# Designing a minibinder for a Phaeodactylibacter protein

A phenylalanine, with its broad aromatic ring, sits on a strand of the target, a T9SS type A sorting domain-containing protein from Phaeodactylibacter (possibly a single domain of it). The binder is a 90-residue miniprotein. Every structure and effect on binding here is computed, not measured.

Target sequence: EPGTPPQLALFPNPARDFINFELRGARPAPDGVFRILDAQGRLLQSIPAREAPGTVVVPVQDWAAGAYVVQYLEGGQLRAAEQFLKVE

Starting binder: MESAEEILKKIEREAEEIEIAEKLADLVSRTLRLMEEEAGVPRKEAMKVFRSIAREKGLPVQAMQLWSPEEAKETMREFLAWARKQLEKR

Computed backbone of the complex, before any changes:
Amino acid sequence: EPGTPPQLALFPNPARDFINFELRGARPAPDGVFRILDAQGRLLQSIPAREAPGTVVVPVQDWAAGAYVVQYLEGGQLRAAEQFLKVE
Amino acid sequence: MESAEEILKKIEREAEEIEIAEKLADLVSRTLRLMEEEAGVPRKEAMKVFRSIAREKGLPVQAMQLWSPEEAKETMREFLAWARKQLEKR
Repeated sequence: EPGTPPQLALFPNPARDFINFELRGARPAPDGVFRILDAQGRLLQSIPAREAPGTVVVPVQDWAAGAYVVQYLEGGQLRAAEQFLKVE
Repeated sequence: MESAEEILKKIEREAEEIEIAEKLADLVSRTLRLMEEEAGVPRKEAMKVFRSIAREKGLPVQAMQLWSPEEAKETMREFLAWARKQLEKR
């Protein structure tokens, strides 16, 4: 039963070389998608949930320092979002 | 309908995959730091070496969560061999 909304866990935060994230409180739906956006809202990466059954590991070493947002969507609807800070 | 055993085996397989990718990312990050601090190799340059090793094996780093345990071990072994050579140049 959906007693708790899904949450994104991001680590480490701040991130330097990699950002890891996973959905907690629910399993990702087969049509789910993770998105990573920069501070300007530009989509950097889109990862189908079916390709990420557990923790997703994304290299960010060459990304500019700053704030980023990871989103989890189902059927085009935002279900969870969290922010991480990328440092040099 | 999947049996309980089939469901459990899927969960076990997914748990193994999660652990491997997270551990690999941690080990790579620690190696990058070591190269920067002890060998004078910028993190960007050391990361390019890791990417190159993975690329030669057909393993893009954007999909590390999909690598098999053997692929992860072999790639890391080669990266560490390179790292050791950098330390020996000091």

Mutations are always in the binder. Each variant is built on and compared with the parent, the best design so far.

## The first two helices

What does Ala25Met do in helix 2?

Prediction: The variant underperforms in silico. The model cannot place either it or the starting design reliably on the target, so contacts offer no explanation.

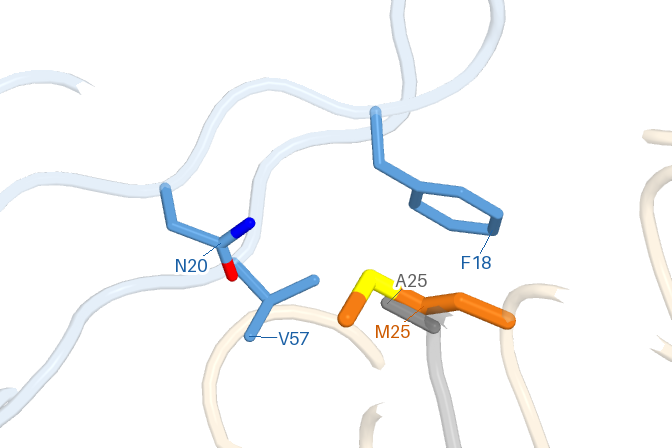
Ala25Met near target Phe18, Asn20 and Val57, with the old side chain gray, the new one orange and target residues blue. Here and below, any dashes link polar atoms that lie close in one sampled model; the text follows the consensus of the predictions, so the two can differ.

How does Glu22Arg + Leu66Gly, in helix 2 and a loop, compare?

Prediction: The pair is predicted to weaken binding. It reverses a charge and removes a hydrophobic side chain, but placement remains uncertain and the effects cannot be separated.

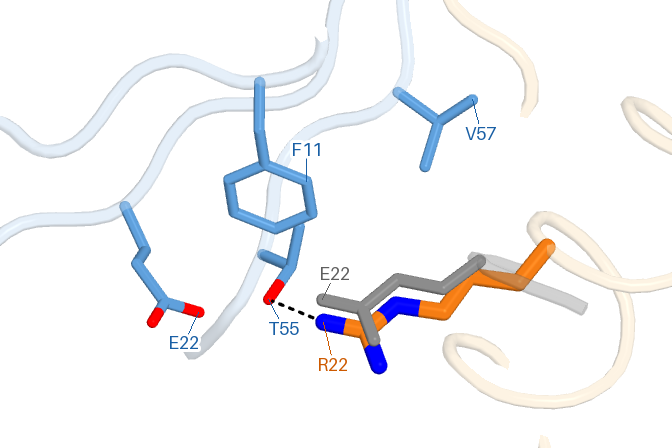
Glu22Arg with target Phe11, Glu22, Thr55 and Val57.

What follows from Glu14Ala in helix 1?

Prediction: By the model, this variant is far more likely to bind, and it becomes the parent. The binder now settles into a defined position, yet Ala14 makes no consistent contact with the target. The benefit may be indirect, perhaps from losing a negative charge or favoring the helix.

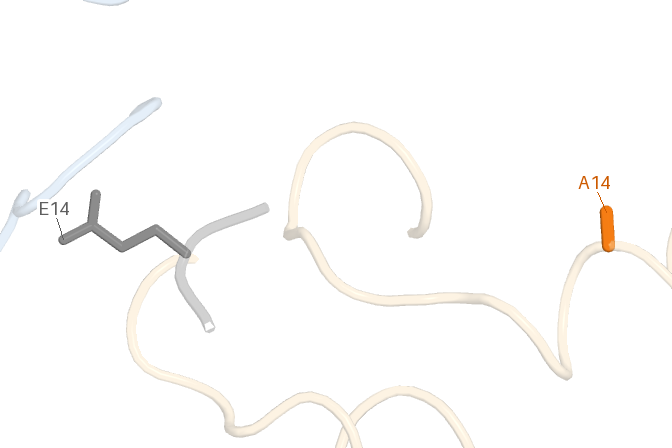
Glu14Ala with the two binders superimposed and no target residue near enough to draw.

## Helix 2 and the loop

How does helix 2 respond to Ala25Ser + Ser29Ala?

Prediction: Predicted affinity is lower. Ser25 keeps alanine's contact with target Phe18 and adds a hydrogen bond to target Asn20. Ala29 still touches target Asp17 but lacks the hydroxyl that hydrogen-bonded to it, and binder Ala21 leaves target Val57. The new bond may not repay these losses, though neither mutation is tested alone.

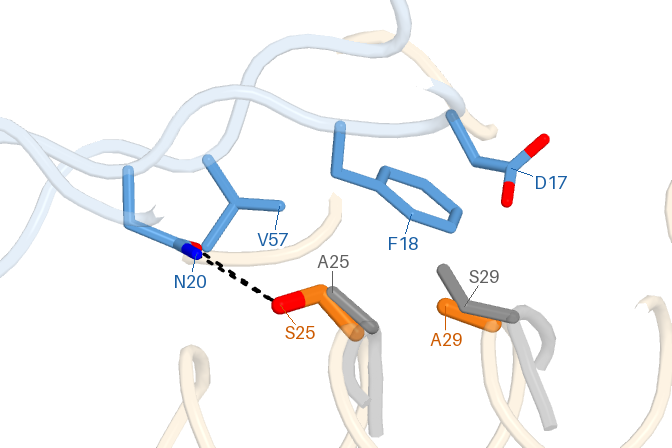
Ala25Ser + Ser29Ala with target Asp17, Phe18, Asn20 and Val57.

What happens with Met64Arg in the loop?

Prediction: It is predicted to be very harmful. Met64 lies against target Phe18 and Val57, whereas with arginine the model finds no dependable arrangement. A charged group probably suits this hydrophobic patch poorly.

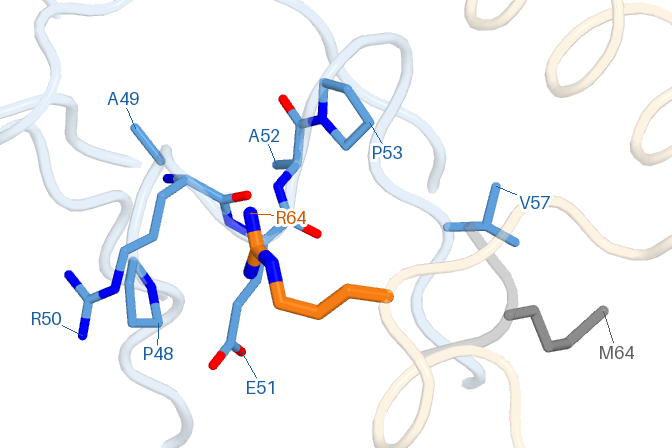
Met64Arg, superimposed on the parent complex, with target Pro48 through Pro53 and Val57.

What is the effect of Glu22Pro in helix 2?

Prediction: This variant outperforms the parent in silico and replaces it. Glutamate touches target Phe11 and Thr55; proline keeps these and adds target Asn20 and Val57. Its compact, nonpolar ring seems to fit the strand surface. Elsewhere, binder Val61 meets target Pro59, while binder Gln65 loses its hydrogen bond to the target's Val57 backbone.

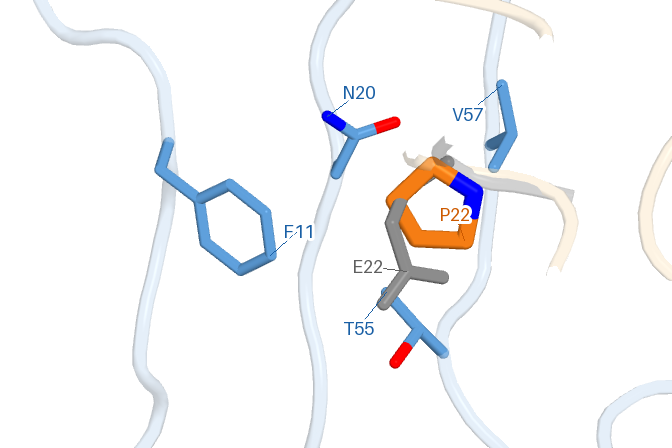
Glu22Pro with target Phe11, Asn20, Thr55 and Val57.

And Ala25Arg, a turn further along?

Prediction: Binding is predicted to weaken sharply. Ala25 rests its methyl group on target Phe18, and with arginine the binder's position becomes uncertain. There is probably too little room for a long, charged side chain.

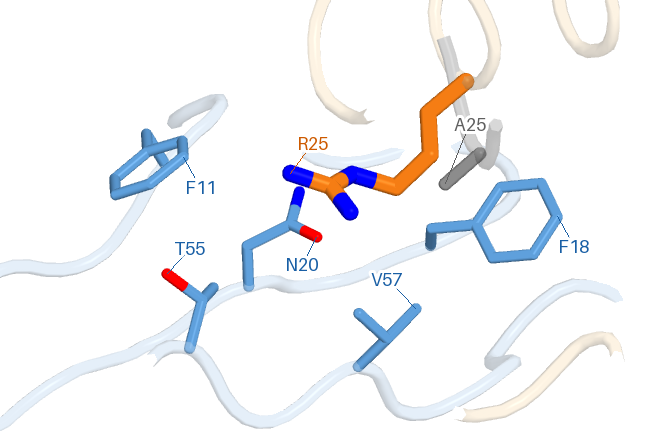
Ala25Arg with target Phe11, Phe18, Asn20, Thr55 and Val57.

## Helices 2 and 3

How does Met47Arg fare in helix 3?

Prediction: It underperforms in silico. Methionine touches target Phe18 and Gln61. Arginine keeps Gln61 and forms a salt bridge with target Asp62, but gives up Phe18. Binder Arg43 also loses a backbone hydrogen bond to target Gln61. Covering the aromatic ring appears to be worth more than the ion pair.

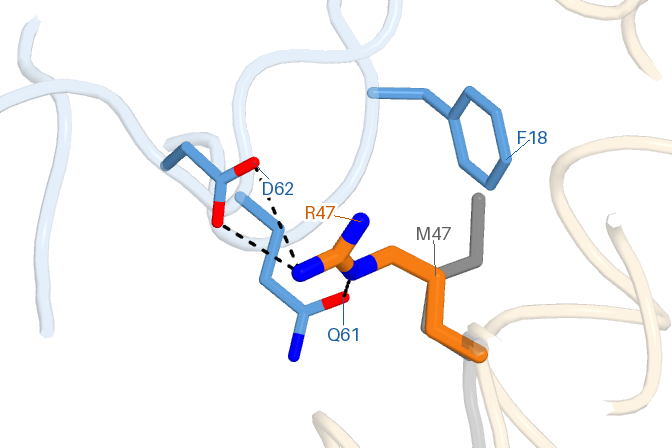
Met47Arg with target Phe18, Gln61 and Asp62.

What does Ala25Met + Leu32Lys do in helix 2?

Prediction: The model rates this variant much less likely to bind. In the parent, Ala25 touches target Phe18 and Leu32 touches target Asp17; the variant has no reliable placement. Lysine could in principle pair with aspartate, while methionine may crowd Phe18, but the cause is not isolated.

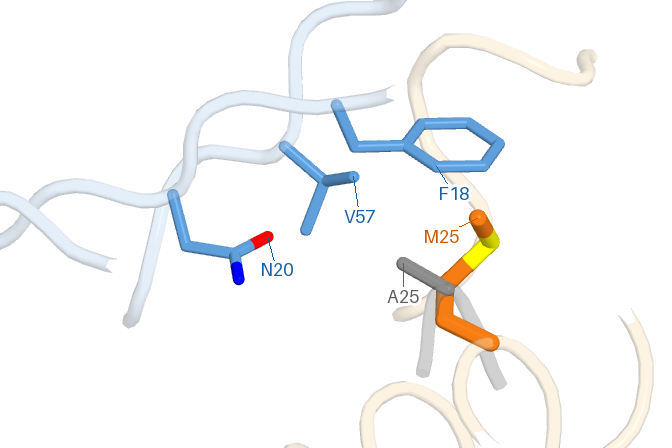
Ala25Met, superimposed on the parent complex, with target Phe18, Asn20 and Val57.

What about Leu32Met on its own?

Prediction: It is predicted to be harmless but no real gain, so the parent stays. Methionine lies against target Asp17 as leucine does, and binder Leu66 picks up target Pro53. Similarly sized nonpolar side chains seem interchangeable here.

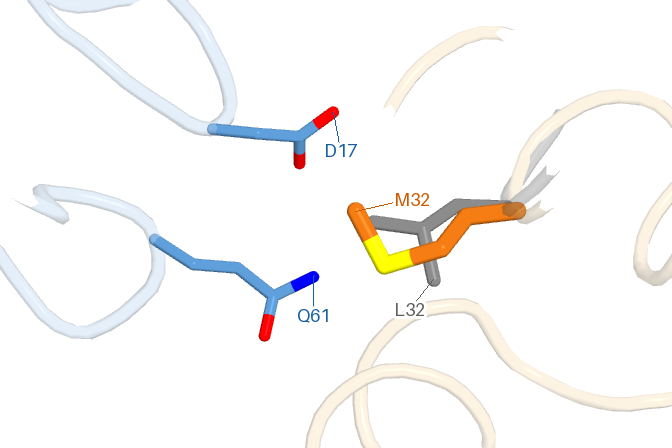
Leu32Met with target Asp17 and Gln61.

How does Lys44Glu in helix 3 affect the design?

Prediction: Predicted affinity is much lower. Lysine only grazes target Gln61 and Asp62, and glutamate grazes Gln61 alone. Repulsion from Asp62 may shift the binder: its Pro22 leaves target Asn20, and its Arg43 loses the backbone hydrogen bond to target Gln61. Binder Glu19 gains hydrogen bonds to target Thr55 but approaches the like-charged target Glu22.

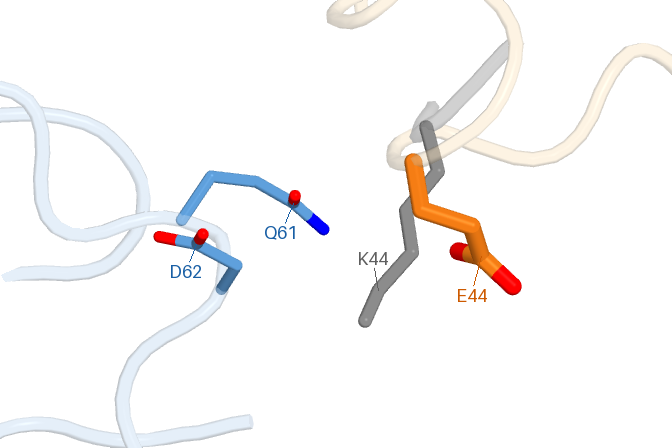
Lys44Glu with target Gln61 and Asp62.

What results from Ala25Arg + Lys44Pro, across both helices?

Prediction: The pair underperforms badly in silico. Ala25's contact with target Phe18 and Lys44's light touch on target Gln61 and Asp62 give way to an unresolved interface. Proline can disrupt a helix, but Ala25Arg alone already has a large predicted cost, so proline's share is unknown.

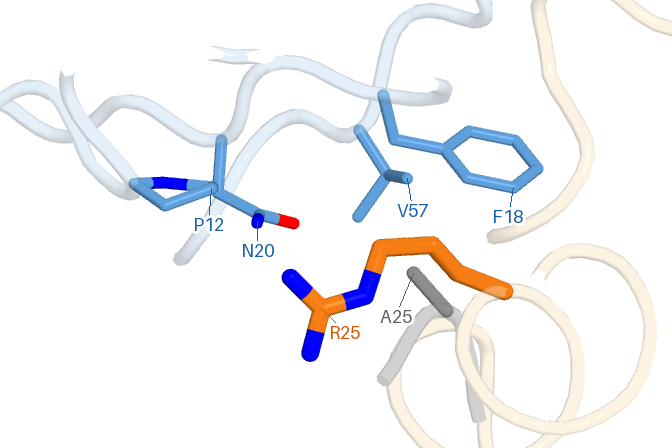
Ala25Arg with target Pro12, Phe18, Asn20 and Val57.

## Across the strand face

What does Ala21Glu do in helix 2?

Prediction: It is predicted to weaken binding greatly. Ala21 sits against target Val57, and with glutamate the model cannot settle on a placement. A larger, charged group is probably hard to accommodate beside valine.

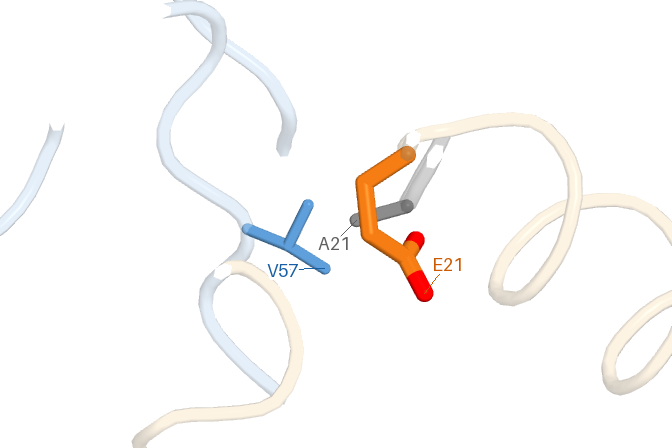
Ala21Glu with target Val57.

How does Pro22Asn compare next door?

Prediction: The variant is far less likely to bind, by the model. Asparagine retains target Phe11, Asn20 and Thr55 but misses Val57, as glutamate did. This suggests that nonpolar contact with Val57 is part of proline's advantage, though its rigid backbone may also matter.

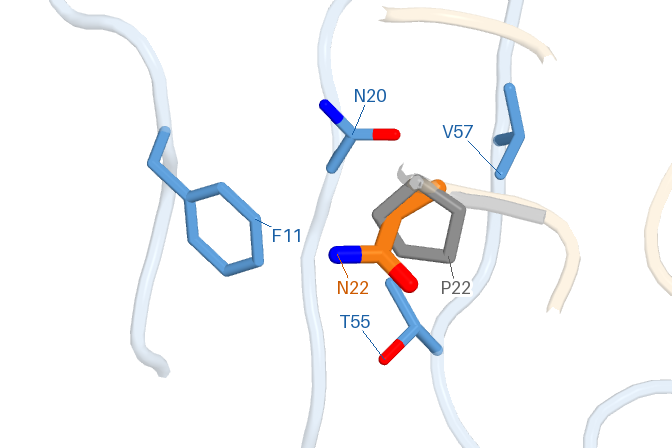
Pro22Asn with target Phe11, Asn20, Thr55 and Val57.

And Pro22Arg at the same position?

Prediction: This mutation is predicted to be strongly harmful. Proline's fit against target Phe11, Asn20, Thr55 and Val57 is replaced by an uncertain placement. Like glutamate and asparagine, arginine is polar and flexible where a compact nonpolar ring seems preferred.

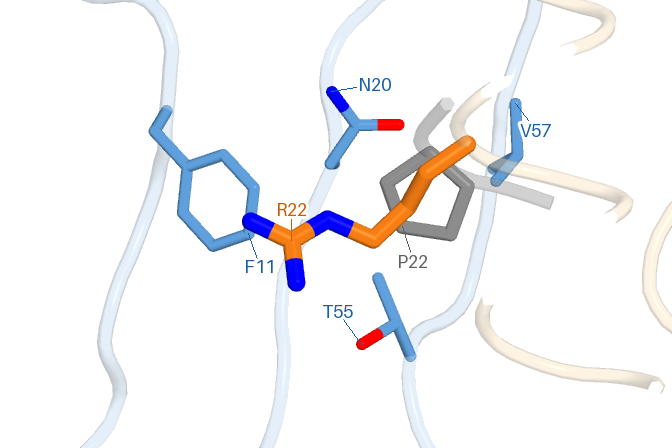
Pro22Arg with target Phe11, Asn20, Thr55 and Val57.

What comes of Leu32Phe, further along helix 2?

Prediction: Predicted affinity is essentially unchanged, and the parent is kept. Phenylalanine touches target Asp17 just as leucine does and finds no new partner. This position seems to tolerate hydrophobic bulk without rewarding it.

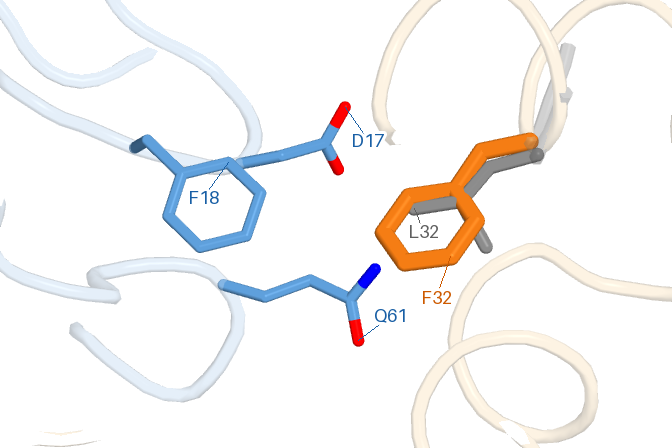
Leu32Phe with target Asp17, Phe18 and Gln61.

What is the effect of Ala25Val?

Prediction: It underperforms by a wide margin in silico. Alanine fits against target Phe18, but valine leaves the binder without a well-defined position. Even this small, branched addition may overfill the space, and valine also favors helices less.

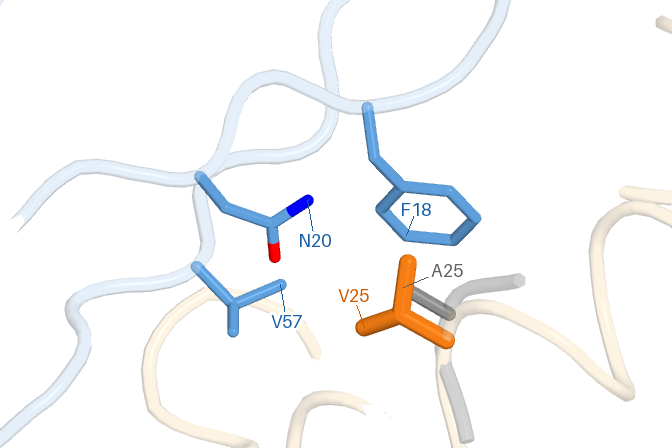
Ala25Val with target Phe18, Asn20 and Val57.

How does Met47Phe + Val61Leu, in helix 3 and the loop, fare?

Prediction: The pair is predicted to strengthen binding and is carried forward. Phe47 keeps methionine's contacts with target Phe18 and Gln61, and binder Leu61 keeps valine's with target Pro59. Binder Leu66 gains target Glu51, while binder Arg43 loses its backbone hydrogen bond to target Gln61. The larger hydrophobic side chains may fill the interface better, but neither can be credited alone.

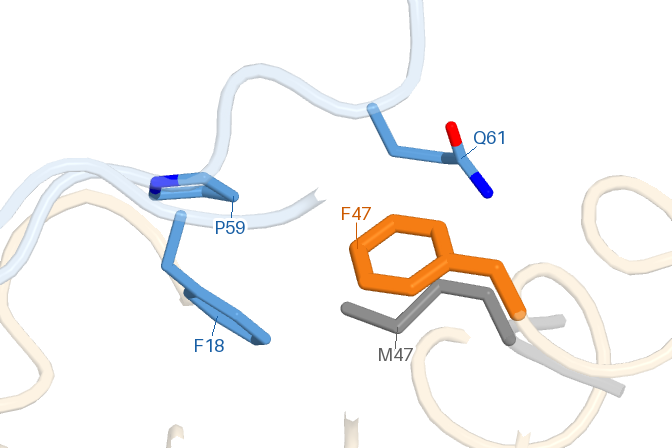
Met47Phe with target Phe18, Pro59 and Gln61.

## What the target wants from a binder

The best design is Glu14Ala + Glu22Pro + Met47Phe + Val61Leu. It far outperforms the starting design in silico, and its interface is modelled with confidence.

Final binder: MESAEEILKKIERAAEEIEIAPKLADLVSRTLRLMEEEAGVPRKEAFKVFRSIAREKGLPLQAMQLWSPEEAKETMREFLAWARKQLEKR

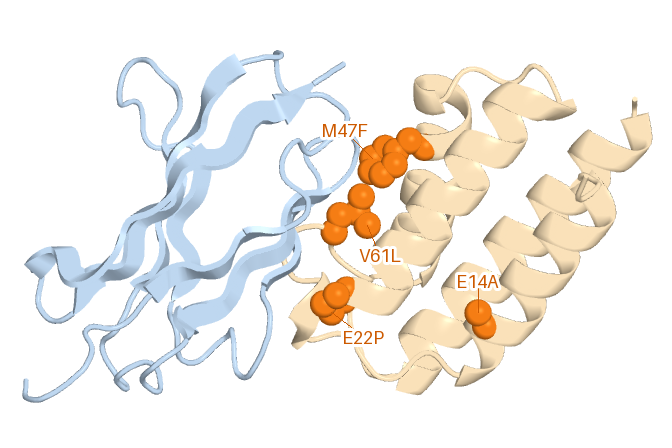
The final complex, with the target pale blue, the binder pale orange and side chains that differ from the start as orange spheres.

The predictions favor nonpolar cover over target Phe18 and Val57. Binder Ala25, Val28, Phe47 and Met64 surround Phe18, while Ala21, Pro22 and Met64 meet Val57. Binder positions 21 and 25 do best with alanine, 22 with proline, and 47 and 64 with large hydrophobic side chains. Binder Leu61 extends this cover to target Pro59.

Around that core, binder Ser29 hydrogen-bonds to target Asp17 and binder Arg43 forms a salt bridge with it, despite lying near target Arg16. In the binder's loop, Gln65 hydrogen-bonds to the target's Glu51 backbone and Leu66 touches target Glu51 and Pro53. Binder position 32 accepts leucine, methionine or phenylalanine, and alanine is favored over glutamate at 14, away from the interface.

The predictions argue against bulk at binder position 25, glutamate at 21 or 44, polar side chains at 22, and arginine at 47 or 64, even where it gains a salt bridge.